Scientist: Our target is a Pedobacter glyoxalase/fosfomycin resistance/dioxygenase domain-containing protein, possibly just one domain of it: MSNVIRYASVYIQNETESISFYTQYLKFTFCENVKLGVDEEWWILRKDERAETGIILIKLSTKALSKSTLILHTHDCILAYCRLREAGATELSTPLYSSLGLSFSFYDPNGNKIMLLEERKYNDLEI

The starting binder is a nanobody, numbered sequentially along its chain: QVQLVESGGGLVQAGGSLRLSCVVSGSISSDDVMGWYRQAPGKQRELVAAITSEGYTAYVDSVKGRFTISKDNAKKTVYLQMNSLKPEDTADYFCNLDRRRRGRGDVWGQGTQVTVSS

Predicted complex (target, then binder):
Amino acid sequence: MSNVIRYASVYIQNETESISFYTQYLKFTFCENVKLGVDEEWWILRKDERAETGIILIKLSTKALSKSTLILHTHDCILAYCRLREAGATELSTPLYSSLGLSFSFYDPNGNKIMLLEERKYNDLEI
Amino acid sequence: QVQLVESGGGLVQAGGSLRLSCVVSGSISSDDVMGWYRQAPGKQRELVAAITSEGYTAYVDSVKGRFTISKDNAKKTVYLQMNSLKPEDTADYFCNLDRRRRGRGDVWGQGTQVTVSS
């Protein structure tokens, strides 16, 4: 099977503020700006230019009200939590175990939810 | 084979203090992350405090300024000093060893109950 997720997308209101959030806190790299006619504009972010996946920040000419949740992998959830707090991120949820593993969430400037997830083998955790 | 044994829990009045200890038996790596989690009835197990291998300490907001995590590498022991205890701190407290090196997985202790009476 050859289908894979290539990009996830979120709606944004301010490109400068949004690009800063995703590059500063989540360490994405801005790669490309694409204009799709008069009503839609994209900012493409990847971890580096060779990465096969990434995020597209979508600005529409009308104000978008829908919010999305992005679930991103982290190798070390607790370290990520510490580093984000030290960098000034606010509204971080308490790291919790679930059936998927250890995770916490916070929000981008547009109200999109960002969840950082460190997956764990569930049979070692009886919660 | 690694085991964690917690001790130091008990009943204490609001405003009081307790010190939890977690002794690790078996092999640990310098990269391993140790921490304390708690679980109240009907709730998910949540982080309280952790020490990463890089020396960072993490505290959740509800305990920051009141709880202190520390470790003694020679004794393979992690401590949680709990001051200014509140009834909402009542929970089972679990020590966790997060083995960062490939193939190890998490290790949990059996837990120690902390009950804070009003």

Where does it sit?

Colleague: Against the target's helix from I78 to E86, the stretch from T94 to Y97, and a charged patch including D76, E118 and R120. All structures and binding outcomes here are computed, and none has been tested experimentally.

Scientist: The first round is A50→L in CDR2, where alanine rests on the target's I78. Would it be worth keeping?

Colleague: No, predicted binding declines sharply, and no reliable pose emerges. Leucine probably needs more room than the helix leaves.

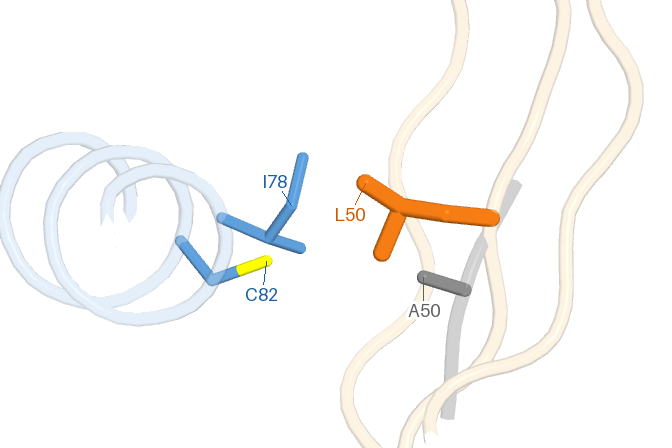
A50→L near the target's I78 and C82, with the old side chain gray, the new one orange and target residues blue. Throughout, dashed lines are the polar contacts of just the one model drawn; some don't hold up in repeat predictions, and the text doesn't count them.

Scientist: Next come Y56→M and A58→V in CDR2, with D98→N in CDR3. Y56 lies against the target's L79 and E86, A58 grazes its I78 and C82, and D98 pairs with its R120 but sits near its E118. Is the binder improved?

Colleague: It appears so in the model, making this the running best. M56 meets the target's C82, V58 nestles against I78, Y81 and C82, and N98 hydrogen-bonds to E118. Closer packing and relief of charge repulsion could both help, but their shares are unknown.

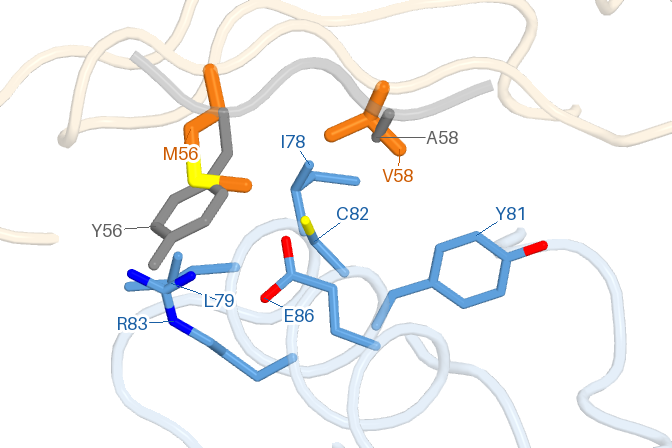
Y56→M and A58→V beside the target's I78, L79, Y81, C82, R83 and E86.

Scientist: Does binding rise after V58→F, replacing that valine against the target's I78, Y81 and C82?

Colleague: No, it is predicted to fall steeply. The ring reaches the target's I78, Y81 and P95, but the pose shifts, and the binder's R45 and L47 lose their backbone hydrogen bonds to the target's Y97 and P95. The extra bulk seems to pry the framework away.

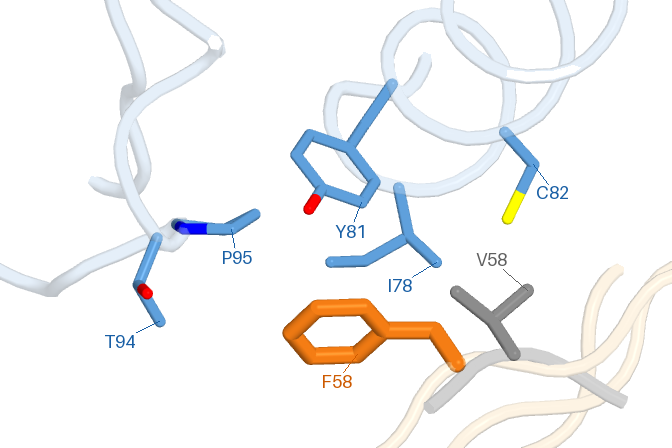
V58→F among the target's I78, Y81, C82, T94 and P95.

Scientist: Take S53→D, N96→Q and R101→E. S53 brushes the target's D76 and L79, N96 brushes its Y97, and R101 forms a salt bridge with its D76. Are they worth adopting?

Colleague: No, expected binding is far weaker, with no dependable pose. Two new acids near the target's D76 plausibly repel it, though no edit can be blamed alone.

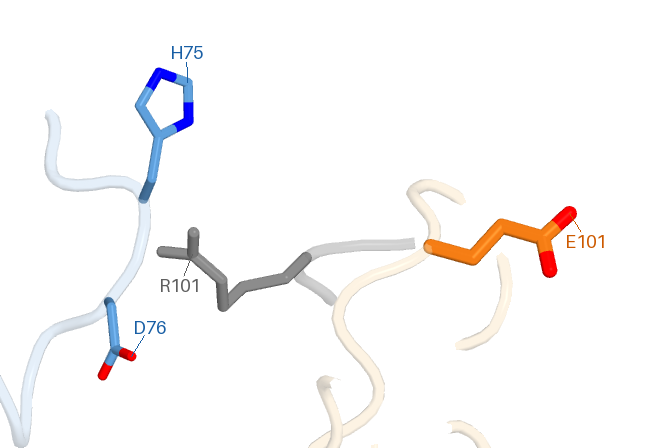
R101→E, laid onto the earlier pose, near the target's H75 and D76.

Scientist: Do V58→N, R100→Q and R104→D improve it? V58 contacts the target's helix, R100 pairs with its E118 and hydrogen-bonds to its Y97 and E119, and R104 skims its D124.

Colleague: It appears not; modelled binding worsens greatly, and the pose is unresolved. Losing a hydrophobic contact, removing a salt bridge and bringing two acids together could each contribute.

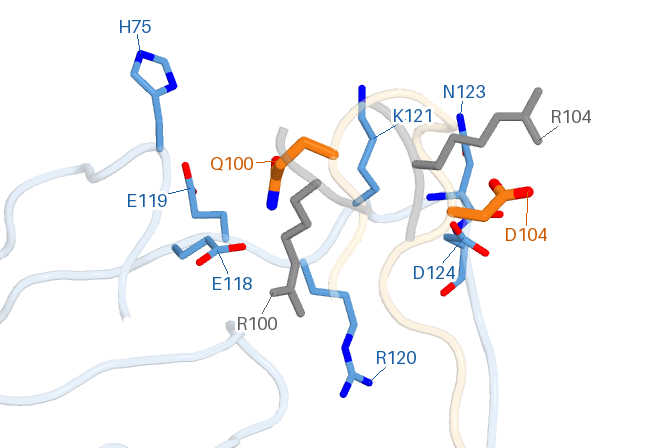
R100→Q and R104→D, laid onto the earlier pose, near the target's E118, R120 and D124.

Scientist: In CDR1, V33 only just reaches the target's D76. Does binding rise after V33→N?

Colleague: No, the prediction stays flat, so valine remains. N33 hydrogen-bonds to the target's D76 and contacts I78, but the pose moves and the binder's R45 loses its backbone bond. Gains and losses may cancel.

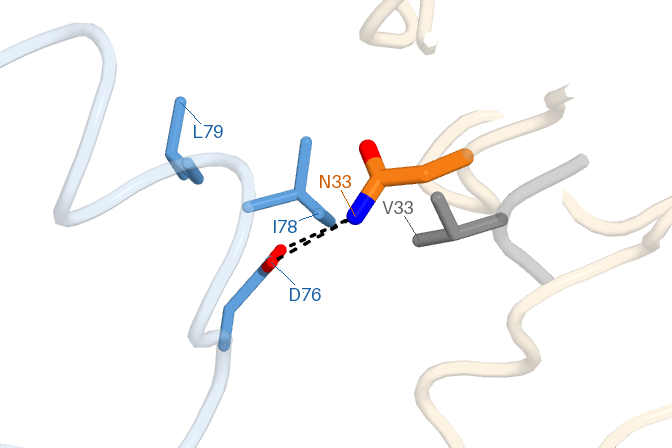
V33→N beside the target's D76, I78 and L79.

Scientist: Would T52→A with N98→D be worth keeping? T52 lightly touches the target's I78 and L79, and N98 hydrogen-bonds to its E118.

Colleague: No, computed binding declines heavily. A52 makes the same faint contacts, while D98 trades the hydrogen bond for a like charge near the target's E118. Repulsion is the likelier cause, although the edits are not separated.

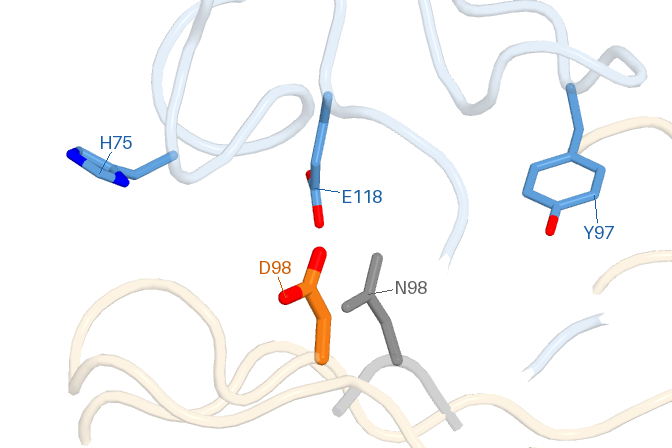
N98→D near the target's H75, Y97 and E118.

Scientist: Is the binder improved by N96→V, where asparagine just grazes the target's Y97?

Colleague: It appears not; the prediction hardly changes, and the edit is dropped. Valine grazes that tyrosine too. Nearby CDR3 contacts reshuffle, apparently with no net benefit.

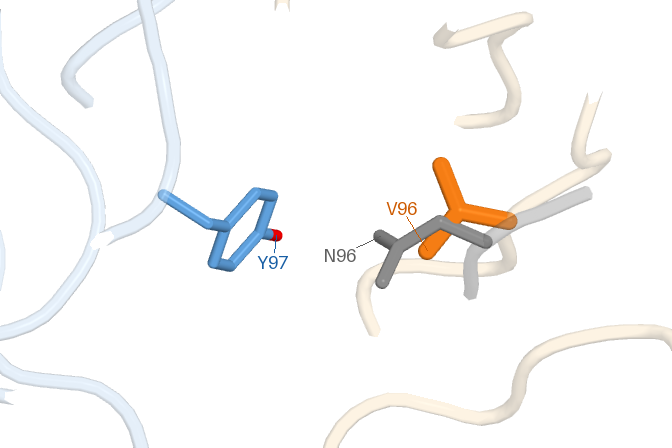
N96→V beside the target's Y97.

Scientist: Now Y59→D and R104→K. The backbone of Y59 hydrogen-bonds to the target's R85, and R104 skims its D124. Does binding rise?

Colleague: Yes, it is predicted to rise, and both join the running best. D59 keeps the backbone bond, K104 has no lasting contact, and the binder's V60 now meets the target's T94. An acid might suit the positive R85, but no salt bridge appears, so the contacts leave the gain largely unexplained.

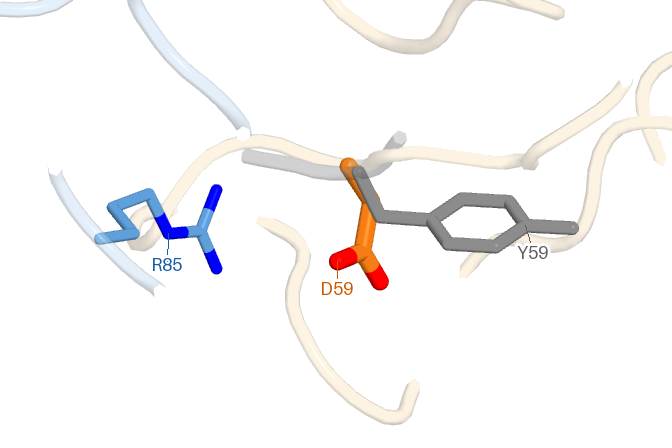
Y59→D beside the target's R85.

Scientist: S53 now hydrogen-bonds to the target's D76. Would S53→I be worth adopting?

Colleague: Not especially; expected binding barely changes, so serine stays. Isoleucine makes no stable contact, which suggests that the hydrogen bond contributes little.

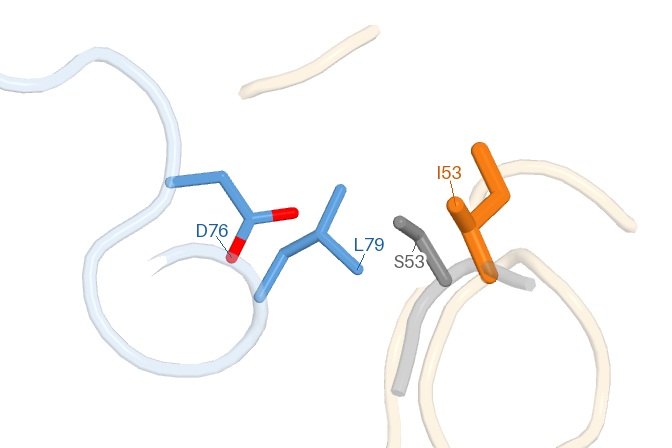
S53→I near the target's D76 and L79.

Scientist: Is the binder improved by G103→R, at a CDR3 position with no consistent target contact?

Colleague: It appears so in the model, and this becomes the running best. R103 itself only approaches the target's K121, a like charge. However, the binder's R100 takes over the salt bridge to the target's D76 from R101 and bonds to the backbone of the target's H75. Replacing flexible glycine may help indirectly by reshaping the loop.

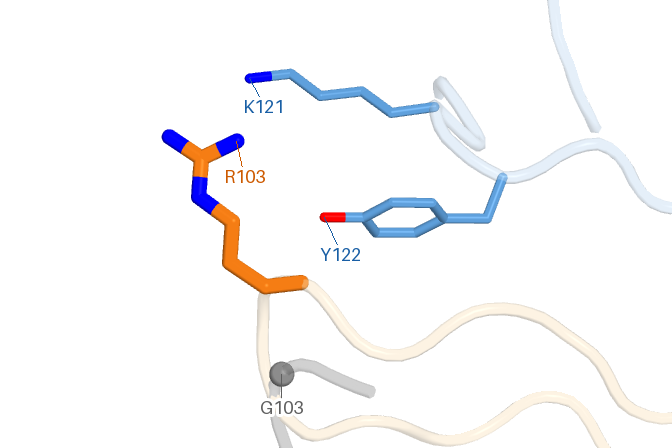
G103→R near the target's K121 and Y122, with the old binder laid onto the new pose.

Scientist: Does binding rise after S53→R, N98→A and R99→G? S53 hydrogen-bonds to the target's D76, N98 to its E118 and R120, and the backbone of R99 to its R120.

Colleague: No, predicted binding falls. R53 gains a salt bridge with the target's D76, but A98 and G99 lose those hydrogen bonds, and the binder's R100 loses its bridge to the target's E118. The CDR3 losses probably outweigh the gain.

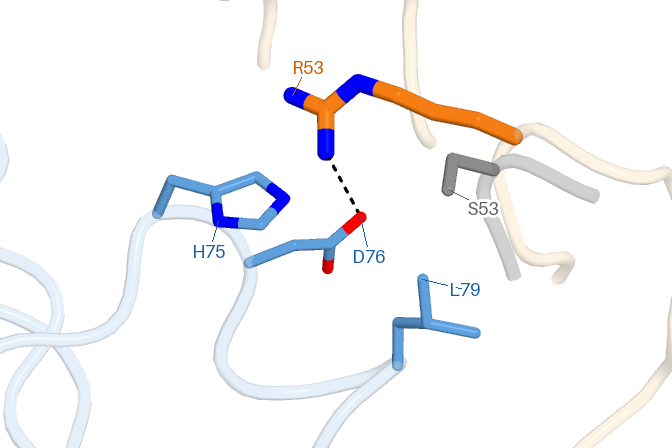
S53→R near the target's H75, D76 and L79.

Scientist: Would E54→S with R100→N be worth keeping? E54 lies on the target's L79 and pairs with its R83, while R100 bridges its D76 and E118.

Colleague: No, modelled binding declines. S54 loses steady contact, and N100 touches only the target's E118, with a hydrogen bond. The lost salt bridges are a likely cause, though either edit could dominate.

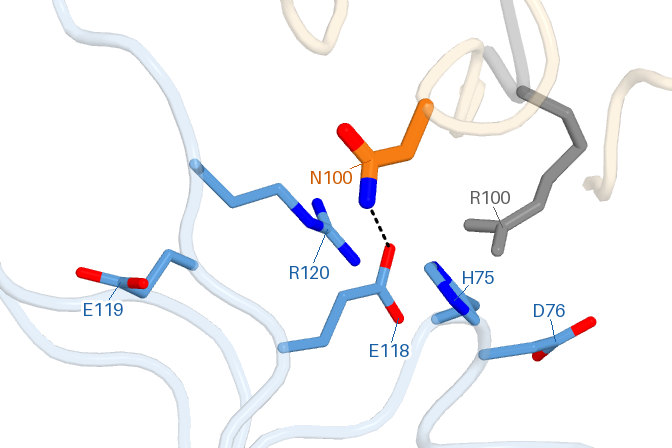
R100→N near the target's H75, D76, E118, E119 and R120.

Scientist: Is it improved by D59→Q and N98→Q? D59 bonds through its backbone to the target's R85, and N98 bonds to its E118 and R120.

Colleague: It appears not; the prediction is about level, and neither is kept. Q59 retains the backbone bond, while Q98 hydrogen-bonds to the target's Y97 and leans on R120. This hints that charge at 59 is dispensable and that either amide serves at 98.

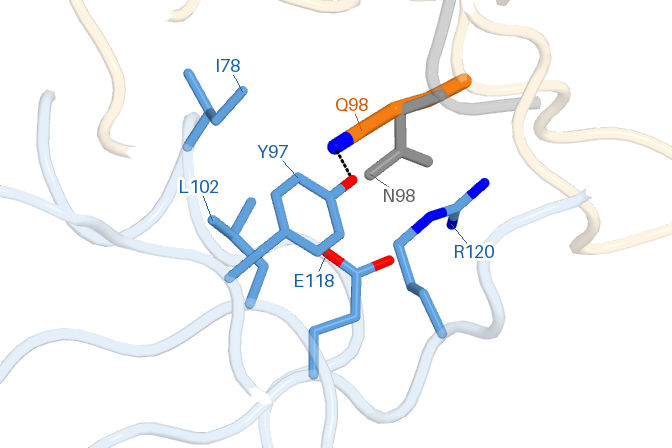
N98→Q among the target's I78, Y97, L102, E118 and R120.

Scientist: Does binding rise after E54→D and G105→N? E54 contacts the target's L79 and R83, and G105 brushes its R120, Y122 and D124.

Colleague: No, computed binding falls. D54 keeps the charge but loses both contacts, while N105 only skims the target's R120 and K121. Aspartate is probably too short, though replacing glycine may also cost something.

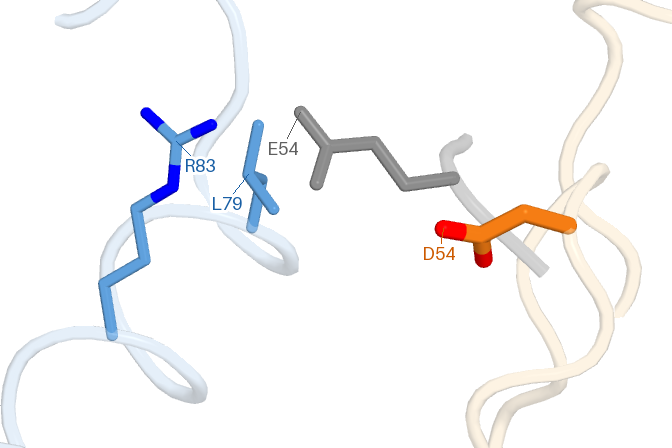
E54→D near the target's L79 and R83.

Scientist: Which design is best overall?

Colleague: The one carrying Y56→M, A58→V, Y59→D, D98→N, G103→R and R104→K. It is predicted to bind far better than the start, with moderate confidence in its interface: QVQLVESGGGLVQAGGSLRLSCVVSGSISSDDVMGWYRQAPGKQRELVAAITSEGMTVDVDSVKGRFTISKDNAKKTVYLQMNSLKPEDTADYFCNLNRRRRRKGDVWGQGTQVTVSS

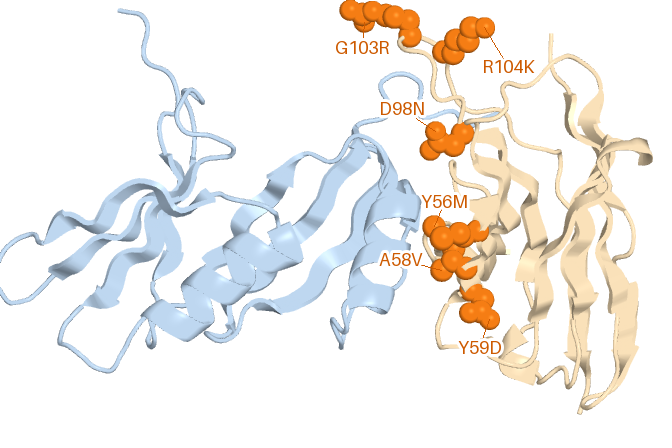
The final complex, with the target pale blue, the binder pale orange and changed side chains as orange spheres.

Scientist: What does this target want from a binder?

Colleague: The predictions favor a framework that stays seated, with the binder's R45 and L47 bonded to the backbone of the target's Y97 and P95, and the binder's Y37 and W108 against that tyrosine. Along the helix, they favor alanine at binder position 50 and modest hydrophobic side chains at 56 and 58, plus a glutamate at 54 long enough to reach the target's R83. In CDR3, they favor a neutral amide at 98, arginine at 100 to bridge the target's D76 and E118, and arginine over glycine at 103. They argue against extra bulk at 50 or 58 and, less certainly because those edits came in groups, against new acids facing the target's D76 or E118.